Student: The target is a DUF3291 domain-containing protein from unclassified Rhodobacterales, possibly just one domain of it.

Target sequence: MSDGVGHLNVARLRHGWDDPRSAGFVDAVGAINRLAERSAGFVWRLSDEAASEGRADTGEAFGDPRVIWSLSVWTCVDALRHFVTRTAHGAFLRRRSEWFAPMPGPTYVIWPTTLDARPSLAEAAARLDRLAAQGPSLAVFDFDHIPAKSTP

Starting minibinder: SEFDEDDRFFRLFLKAIEAILDYIDENGDPEEAQEILEYAFEIVEEGGAEALERFIKLLKKKGFTIEEFFEELKEILEAQ

A model of the two together, with the target as the first chain:
Amino acid sequence: MSDGVGHLNVARLRHGWDDPRSAGFVDAVGAINRLAERSAGFVWRLSDEAASEGRADTGEAFGDPRVIWSLSVWTCVDALRHFVTRTAHGAFLRRRSEWFAPMPGPTYVIWPTTLDARPSLAEAAARLDRLAAQGPSLAVFDFDHIPAKSTP
Amino acid sequence: SEFDEDDRFFRLFLKAIEAILDYIDENGDPEEAQEILEYAFEIVEEGGAEALERFIKLLKKKGFTIEEFFEELKEILEAQ
């Protein structure tokens, strides 16, 4: 029985994570993730420490070491949407295009889950791949295709 | 120049996030903190560097009642 949602967001850096040209974005991502942890409806996110301890190999999960990610669990789609919309628009950082290369297909995915779920990066990446290959469904979706409640 | 202003705004944005996090840690009221986050995002979306500077200073100021704090915050937004 699902009582929350999982969310994976990805982006591909134009330059490496350690490149000085990425530093502005790198600093902003950390700050935004810490804000997520304090936001209403937040449950959990995959930390860099947990990822390095063997929960996921980022290069293997996406086949591209320049792909960065945010993986989290939220109490509901509305709480997630509120945070993402505010930070996406609130991060009207005129310099975003300096940091990111285009990616084929969708850059985020949402799925129903339990509040105690702790998905791996590989599991989340597979959900993004499913969304890209098959489009939205009850199992994986985006904000434009949130499943209707109580409809068989 | 425009490049200097964009860089200044970005650095102020990061400073504002740190100030919000510090405020939340010091005050400990989750509902109040969430309300402050909503105003912070509004200032980021609608305000410029000057509004962010005033917001950061407000977050660090002590001795305000919650009513005085939100009145100052509202003035920052209205000065846009």

How does the binder sit?

Tutor: Its first helix lays Phe10, Leu14, Ile17 and Leu21 along the target, from Gly24 and Trp99 to Leu35 and Arg38. Its second helix packs Phe41 against target Arg86 and Thr87, and acidic side chains on both helices pair with target arginines. All structures and binding outcomes here are computed rather than measured.

Student: Is binding lower or higher after mutating the binder's phenylalanine 10 to alanine, glutamine 34 to serine and glutamate 38 to leucine?

Tutor: Far lower, the predictions say, with no reliable pose. Phe10 packed against target Gly24, Ala28 and Trp99, while Gln34 and Glu38 made hydrogen bonds. Losing both packing and polar anchors probably hurts, but their shares can't be separated.

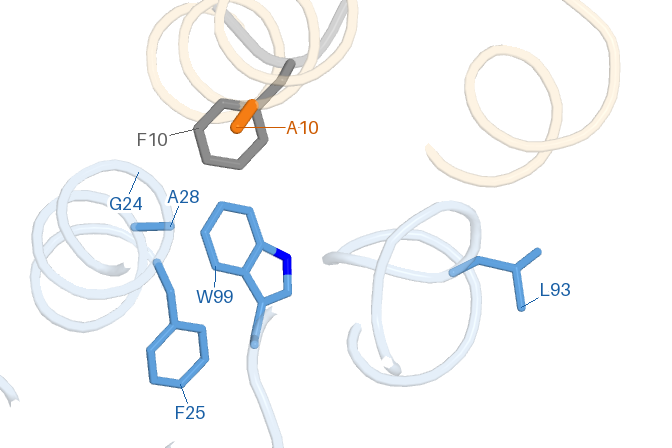
Phenylalanine 10 to alanine near target Gly24, Ala28 and Trp99, with the old side chain gray, the new orange and target residues blue. Here and below, any dashes link polar atoms that lie close in one sampled model; the text counts only contacts that most of the models share.

Student: True or false: the leucine 21 to lysine mutant binds less tightly than the running best, still our starting design.

Tutor: True, as modelled, and its placement becomes uncertain. Leu21 rested on target Arg34, Leu35 and Arg38. Arginine stems offer nonpolar surface, but their positive tips would probably repel lysine.

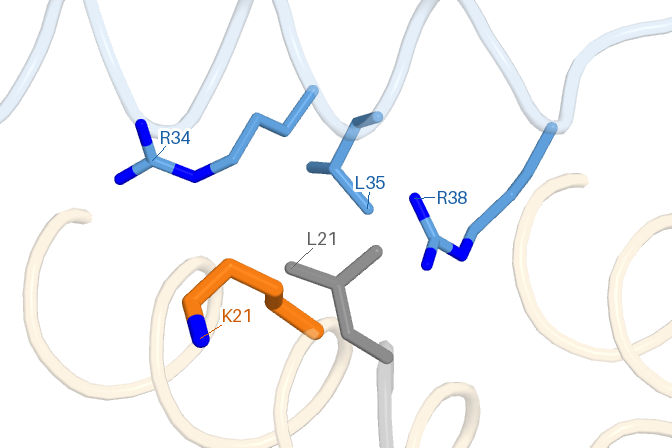
Leucine 21 to lysine, with target Arg34, Leu35 and Arg38.

Student: What happens to binding with phenylalanine 13 to leucine, leucine 14 to methionine and phenylalanine 41 to valine?

Tutor: It is predicted to fall, with no dependable pose. Phe13 grazed target Ile32, Leu14 met target Ala28, and Phe41 covered target Arg86 and Thr87. All the replacements are hydrophobic, so shape may matter as well as greasiness.

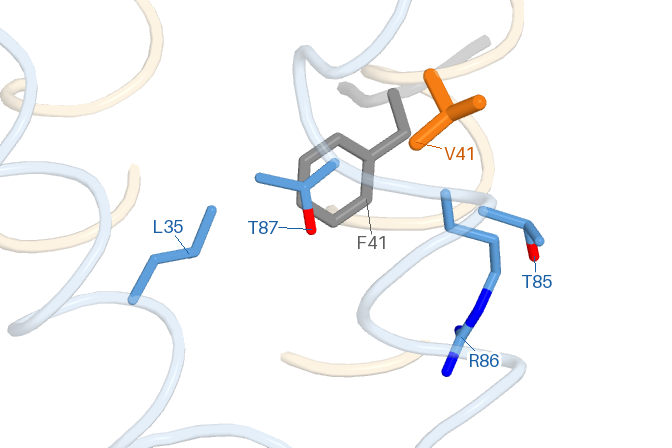
Phenylalanine 41 to valine, with target Leu35, Arg86 and Thr87.

Student: Does isoleucine 17 to valine weaken or strengthen the association?

Tutor: Neither, by prediction. Valine keeps the contact with target Ala31 and adds target Leu35, which binder Leu21 lets go. This first-helix position seems to tolerate losing a carbon. The starting design stays.

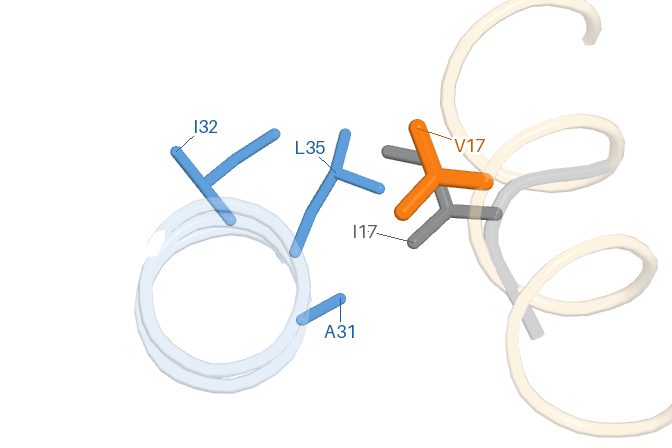
Isoleucine 17 to valine, with target Ala31, Ile32 and Leu35.

Student: I'm tempted to drop the mutant with aspartate 25 to glutamate, glutamine 34 to valine and phenylalanine 41 to glutamine. Would I miss a better binder?

Tutor: No, drop it; predicted binding declines and the pose is unresolved. Glutamate preserves the charge that paired with target Arg38, but valine lacks Gln34's amide for bonding to the backbone of target Ala40, and glutamine replaces Phe41's packing ring with a polar group. Any of these could contribute.

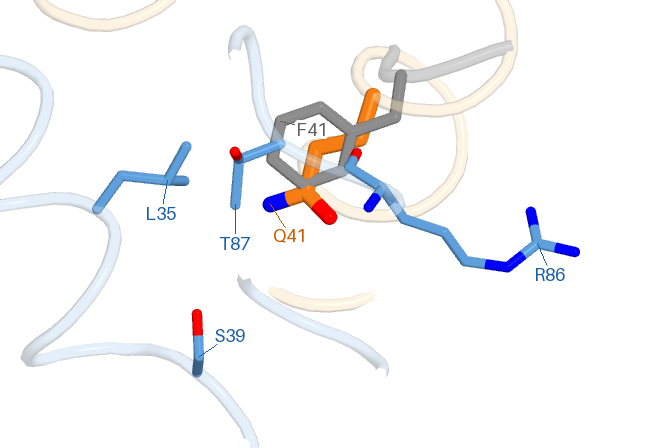
Phenylalanine 41 to glutamine, with target Leu35, Arg86 and Thr87.

Student: Is binding lower or higher after isoleucine 24 to alanine and aspartate 25 to serine?

Tutor: Lower in the model, without a trustworthy pose. Ile24 only brushed target Arg38, whereas Asp25 formed a salt bridge to it. Losing that charge is a plausible cause, though shrinking Ile24 might also loosen the binder's fold.

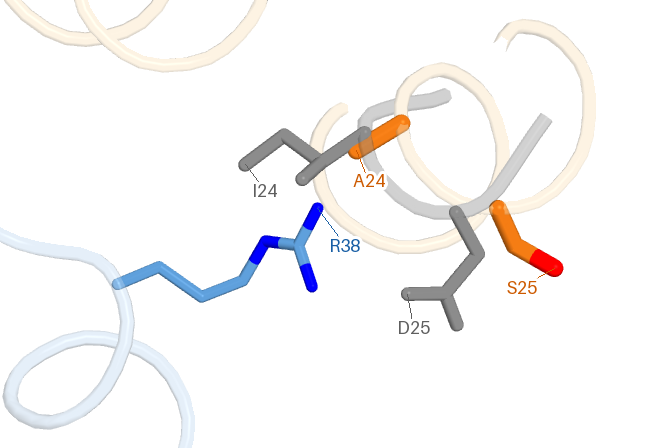
Isoleucine 24 to alanine and aspartate 25 to serine, with target Arg38.

Student: True or false: the mutant with glutamate 18 to asparagine and proline 30 to aspartate binds less tightly than the running best.

Tutor: False; it is predicted to bind more tightly and becomes the running best. Neither old residue touched the target consistently. Now Asn18 hydrogen-bonds to target Arg34, binder Asp25 gains a salt bridge to that same arginine, and Asp30, in a loop, just reaches target Arg38. These polar partners appear to suit the arginine patch, though neither mutation appears alone.

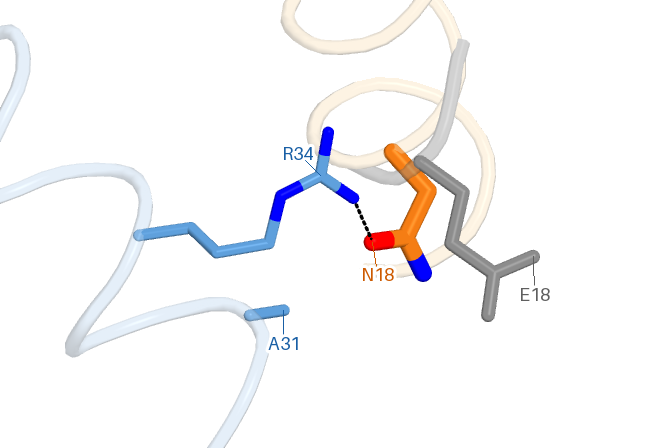
Glutamate 18 to asparagine, with target Ala31 and Arg34.

Student: What happens to binding with glutamine 34 to leucine and phenylalanine 41 to methionine?

Tutor: It likely goes down. In the models, Gln34's hydrogen bonds to the target backbone at Arg38 and Ala40 vanish. Phe41 lay against target Leu35 and Thr87, while methionine merely skims target Arg86. The second helix seems to lose grip at both positions.

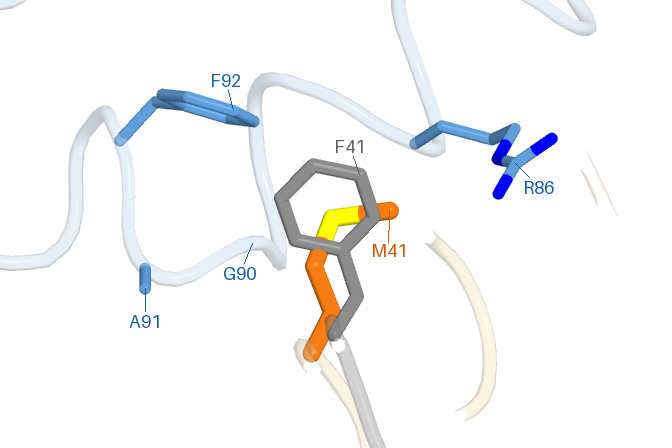
Phenylalanine 41 to methionine, with the old binder laid onto the new pose near target Arg86, Gly90 and Ala91.

Student: Does aspartate 7 to glutamate weaken or strengthen the association?

Tutor: It is expected to do neither. Both acids form a salt bridge from the first helix to target Arg95, whose flexibility probably accommodates the extra length. The mutation isn't carried forward.

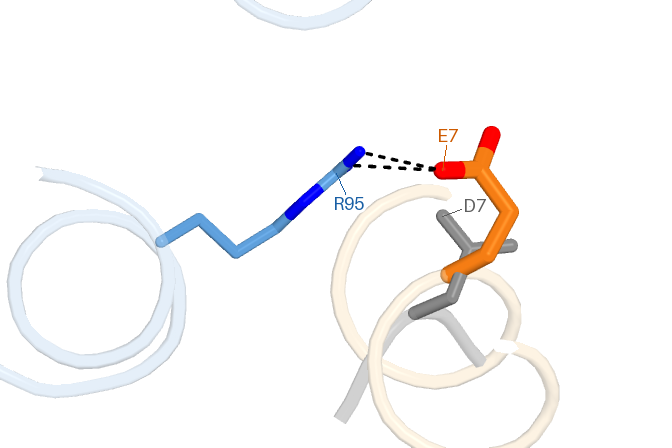
Aspartate 7 to glutamate, with target Arg95.

Student: Would I miss a better binder by dropping glutamate 45 to tyrosine?

Tutor: No, predicted binding is about the same, so it isn't kept. In the running best, Glu45 hardly reaches target Arg86. Tyrosine packs against target His89, but binder Phe41 loses target Thr87, perhaps offsetting the gain.

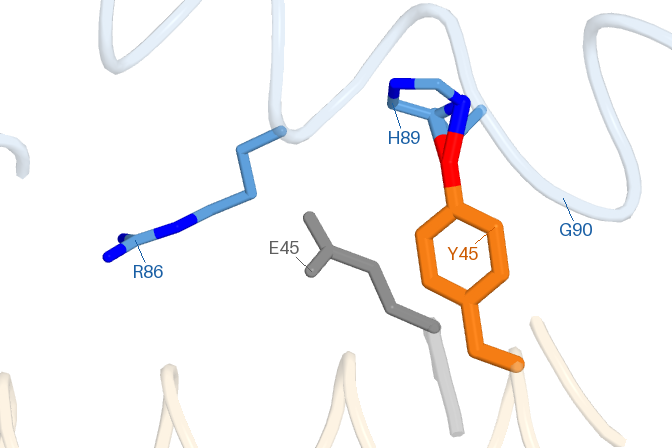
Glutamate 45 to tyrosine, with target Arg86, His89 and Gly90.

Student: Is binding lower or higher after leucine 14 to alanine and glutamate 38 to threonine?

Tutor: Higher, as computed, and both mutations are kept. Position 14 moves from target Ala28 to Asp27, and position 38 gives up its hydrogen bond to target His82. Binder Asp7's salt bridge and Gln34's backbone bonds also go, but binder Phe3 now packs against target Arg21 and Trp99. Smaller side chains may let the first helix settle differently.

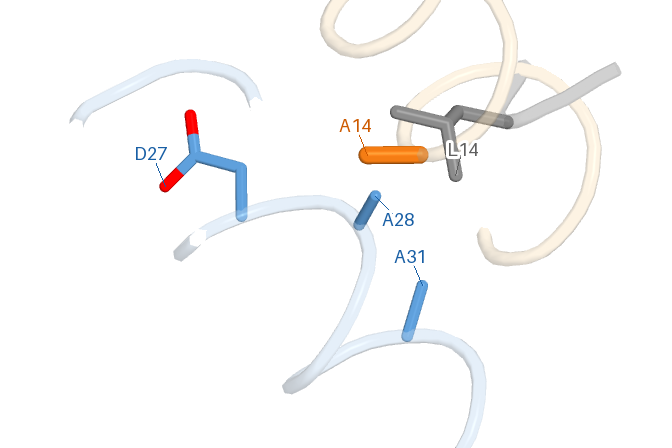
Leucine 14 to alanine, with target Asp27, Ala28 and Ala31.

Student: True or false: the mutant with phenylalanine 3 to tryptophan and phenylalanine 41 to lysine binds less tightly than the running best.

Tutor: True, in the prediction. Tryptophan keeps target Arg21 and Trp99 and adds His15 and Glu98. Lysine, however, loses Phe41's packing with target Leu35 and puts a positive side chain beside target Arg86. That may outweigh the extra contacts, but tryptophan's own effect is unknown.

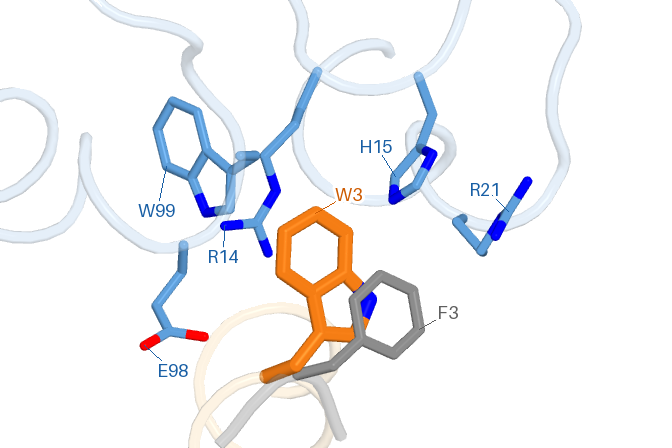
Phenylalanine 3 to tryptophan, with target His15, Arg21, Glu98 and Trp99.

Student: What happens to binding with phenylalanine 10 to isoleucine, glutamate 45 to alanine and phenylalanine 55 to leucine?

Tutor: It is predicted to rise, so all three join the running best. Ile10 retains the ring's contacts with target Gly24, Phe25, Ala28, Phe92 and Trp99, losing only Arg95, so this patch apparently needs no aromatic ring. Position 45 trades a backbone hydrogen bond to target Arg94 for glancing contacts, and position 55, in the third helix, stays off the interface. Binder Ala14 gains target Ala28, but no single cause stands out.

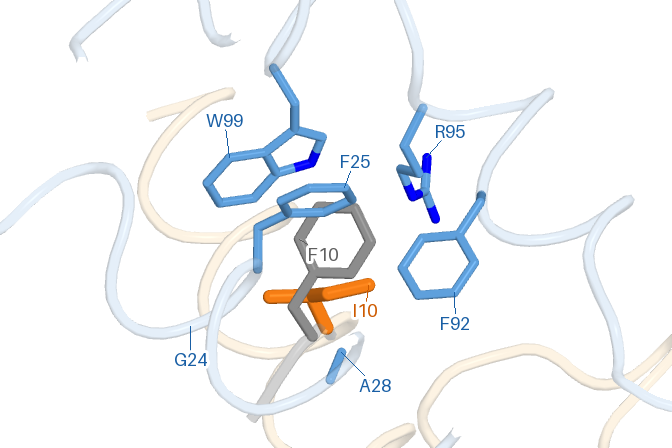
Phenylalanine 10 to isoleucine, with target Gly24, Phe25, Ala28 and Trp99.

Student: Do aspartate 7 to histidine, arginine 11 to isoleucine and valine 44 to leucine weaken or strengthen the association?

Tutor: They weaken it greatly, in the model. Arg11 packed against target Gly24 and Val44 grazed target Thr87 and Ala91; neither replacement holds a contact. His7 brushes more of the target than aspartate did, including Pro20 and Arg21, while binder Phe3 loses target Trp99. The start of the first helix may be unseated.

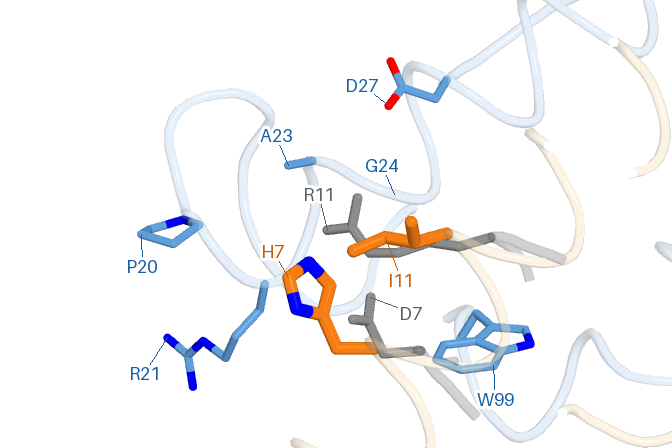
Aspartate 7 to histidine and arginine 11 to isoleucine, with target Pro20, Arg21, Gly24 and Trp99.

Student: I'm tempted to drop isoleucine 36 to methionine. Would that mean missing a better binder?

Tutor: Yes, keep it; predicted binding improves, making it the running best. Neither side chain at this second-helix position steadily touches the target. Elsewhere, binder Phe13 exchanges target Phe92 for Thr87 and Gly90, and binder Asp22 gains a salt bridge to target Arg34. The effect is presumably indirect, perhaps through packing within the binder.

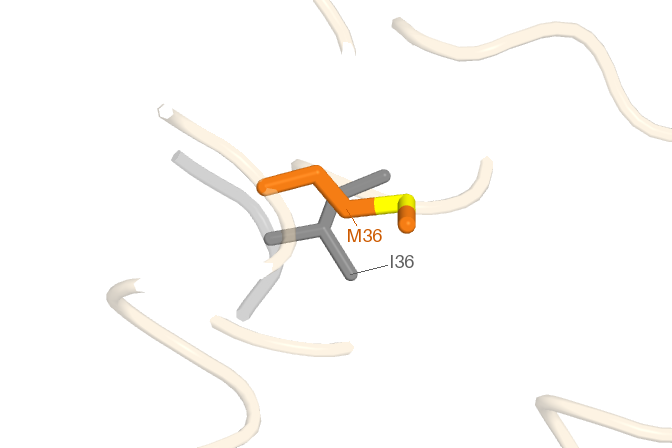
Isoleucine 36 to methionine, with no target residue close enough to draw.

Student: Is binding lower or higher after aspartate 6 to alanine and valine 44 to methionine?

Tutor: Lower, by prediction. Both old residues made only light contact, whereas Ala6 packs against target Trp99 and Met44 against target Ala88. But the pose shifts, and binder Phe13 leaves target Thr87 and Gly90 for Ala88 and Ala91. The new contacts may come at the expense of the overall fit.

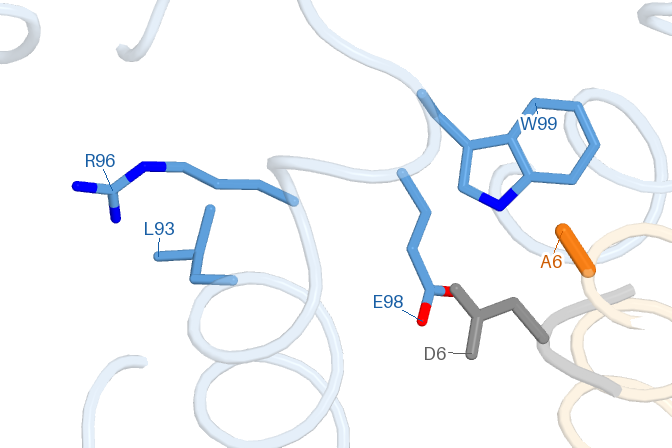
Aspartate 6 to alanine, with target Leu93, Glu98 and Trp99.

Student: True or false: the mutant with phenylalanine 13 to leucine and isoleucine 24 to valine binds less tightly than the running best.

Tutor: True, as computed. Phe13 spanned target Ile32, Thr87 and Gly90; in a shifted pose, leucine meets target Ala91 and Phe92. Val24 packs against target Arg38, which isoleucine only grazed, but binder Ile10 loses target Ala28 and binder Gly47 loses its backbone hydrogen bond to target His89. The ring may help hold the pose, though the valine could also be responsible.

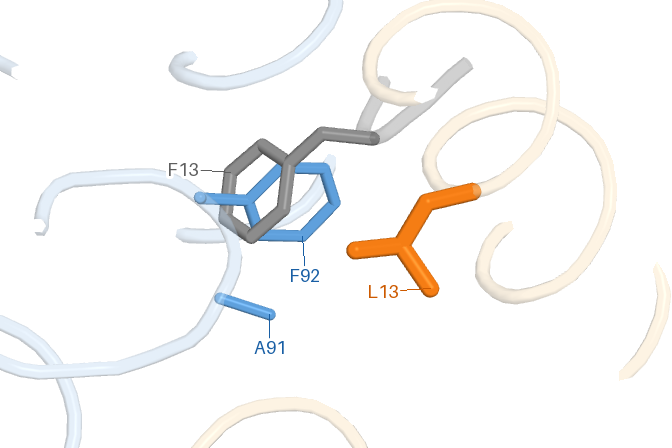
Phenylalanine 13 to leucine, with the old binder laid onto the new pose near target Ala91 and Phe92.

Student: Which design is best overall?

Tutor: The one that added Met36, with a confidently modelled interface and far better predicted binding than the start. It also carries Ile10, Ala14, Asn18, Asp30, Thr38, Ala45 and Leu55.

Final sequence: SEFDEDDRFIRLFAKAINAILDYIDENGDDEEAQEMLTYAFEIVAEGGAEALERLIKLLKKKGFTIEEFFEELKEILEAQ

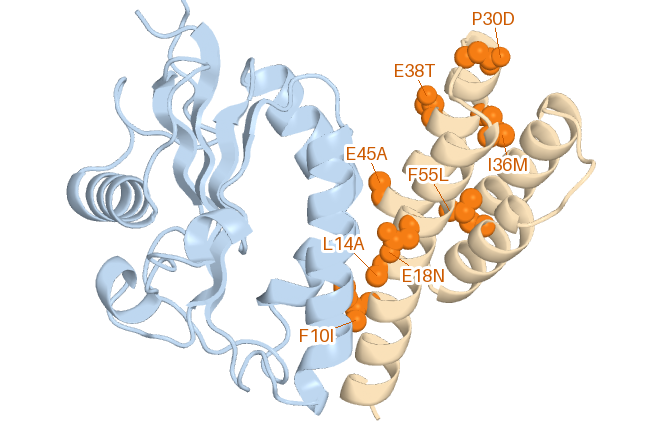
The whole final complex, with the target pale blue, the binder pale orange and side chains that differ from the start as orange spheres.

Student: So what does this target want from a binder?

Tutor: The predictions favor a first helix with a well-fitted hydrophobic face: Phe3 against target Arg21 and Trp99, Ile10 against target Phe25 and Trp99, Phe13 against target Ile32 and Thr87, and Leu21 against target Leu35. A small residue suits position 14, and isoleucine or valine serves at 17. Target Arg34 and Arg38 favor polar and acidic partners, here Asn18, Asp22 and Asp25. On the second helix, the models favor Phe41 against target Leu35 and Arg86, with methionine at 36, away from the interface.

They disfavor lysine at 21. With less certainty, since these mutations came in groups, avoid replacing Phe13 or Phe41, shrinking position 10 to alanine, removing Asp25's charge or enlarging Val44. Above all, the predictions favor a good overall fit over simply adding contacts.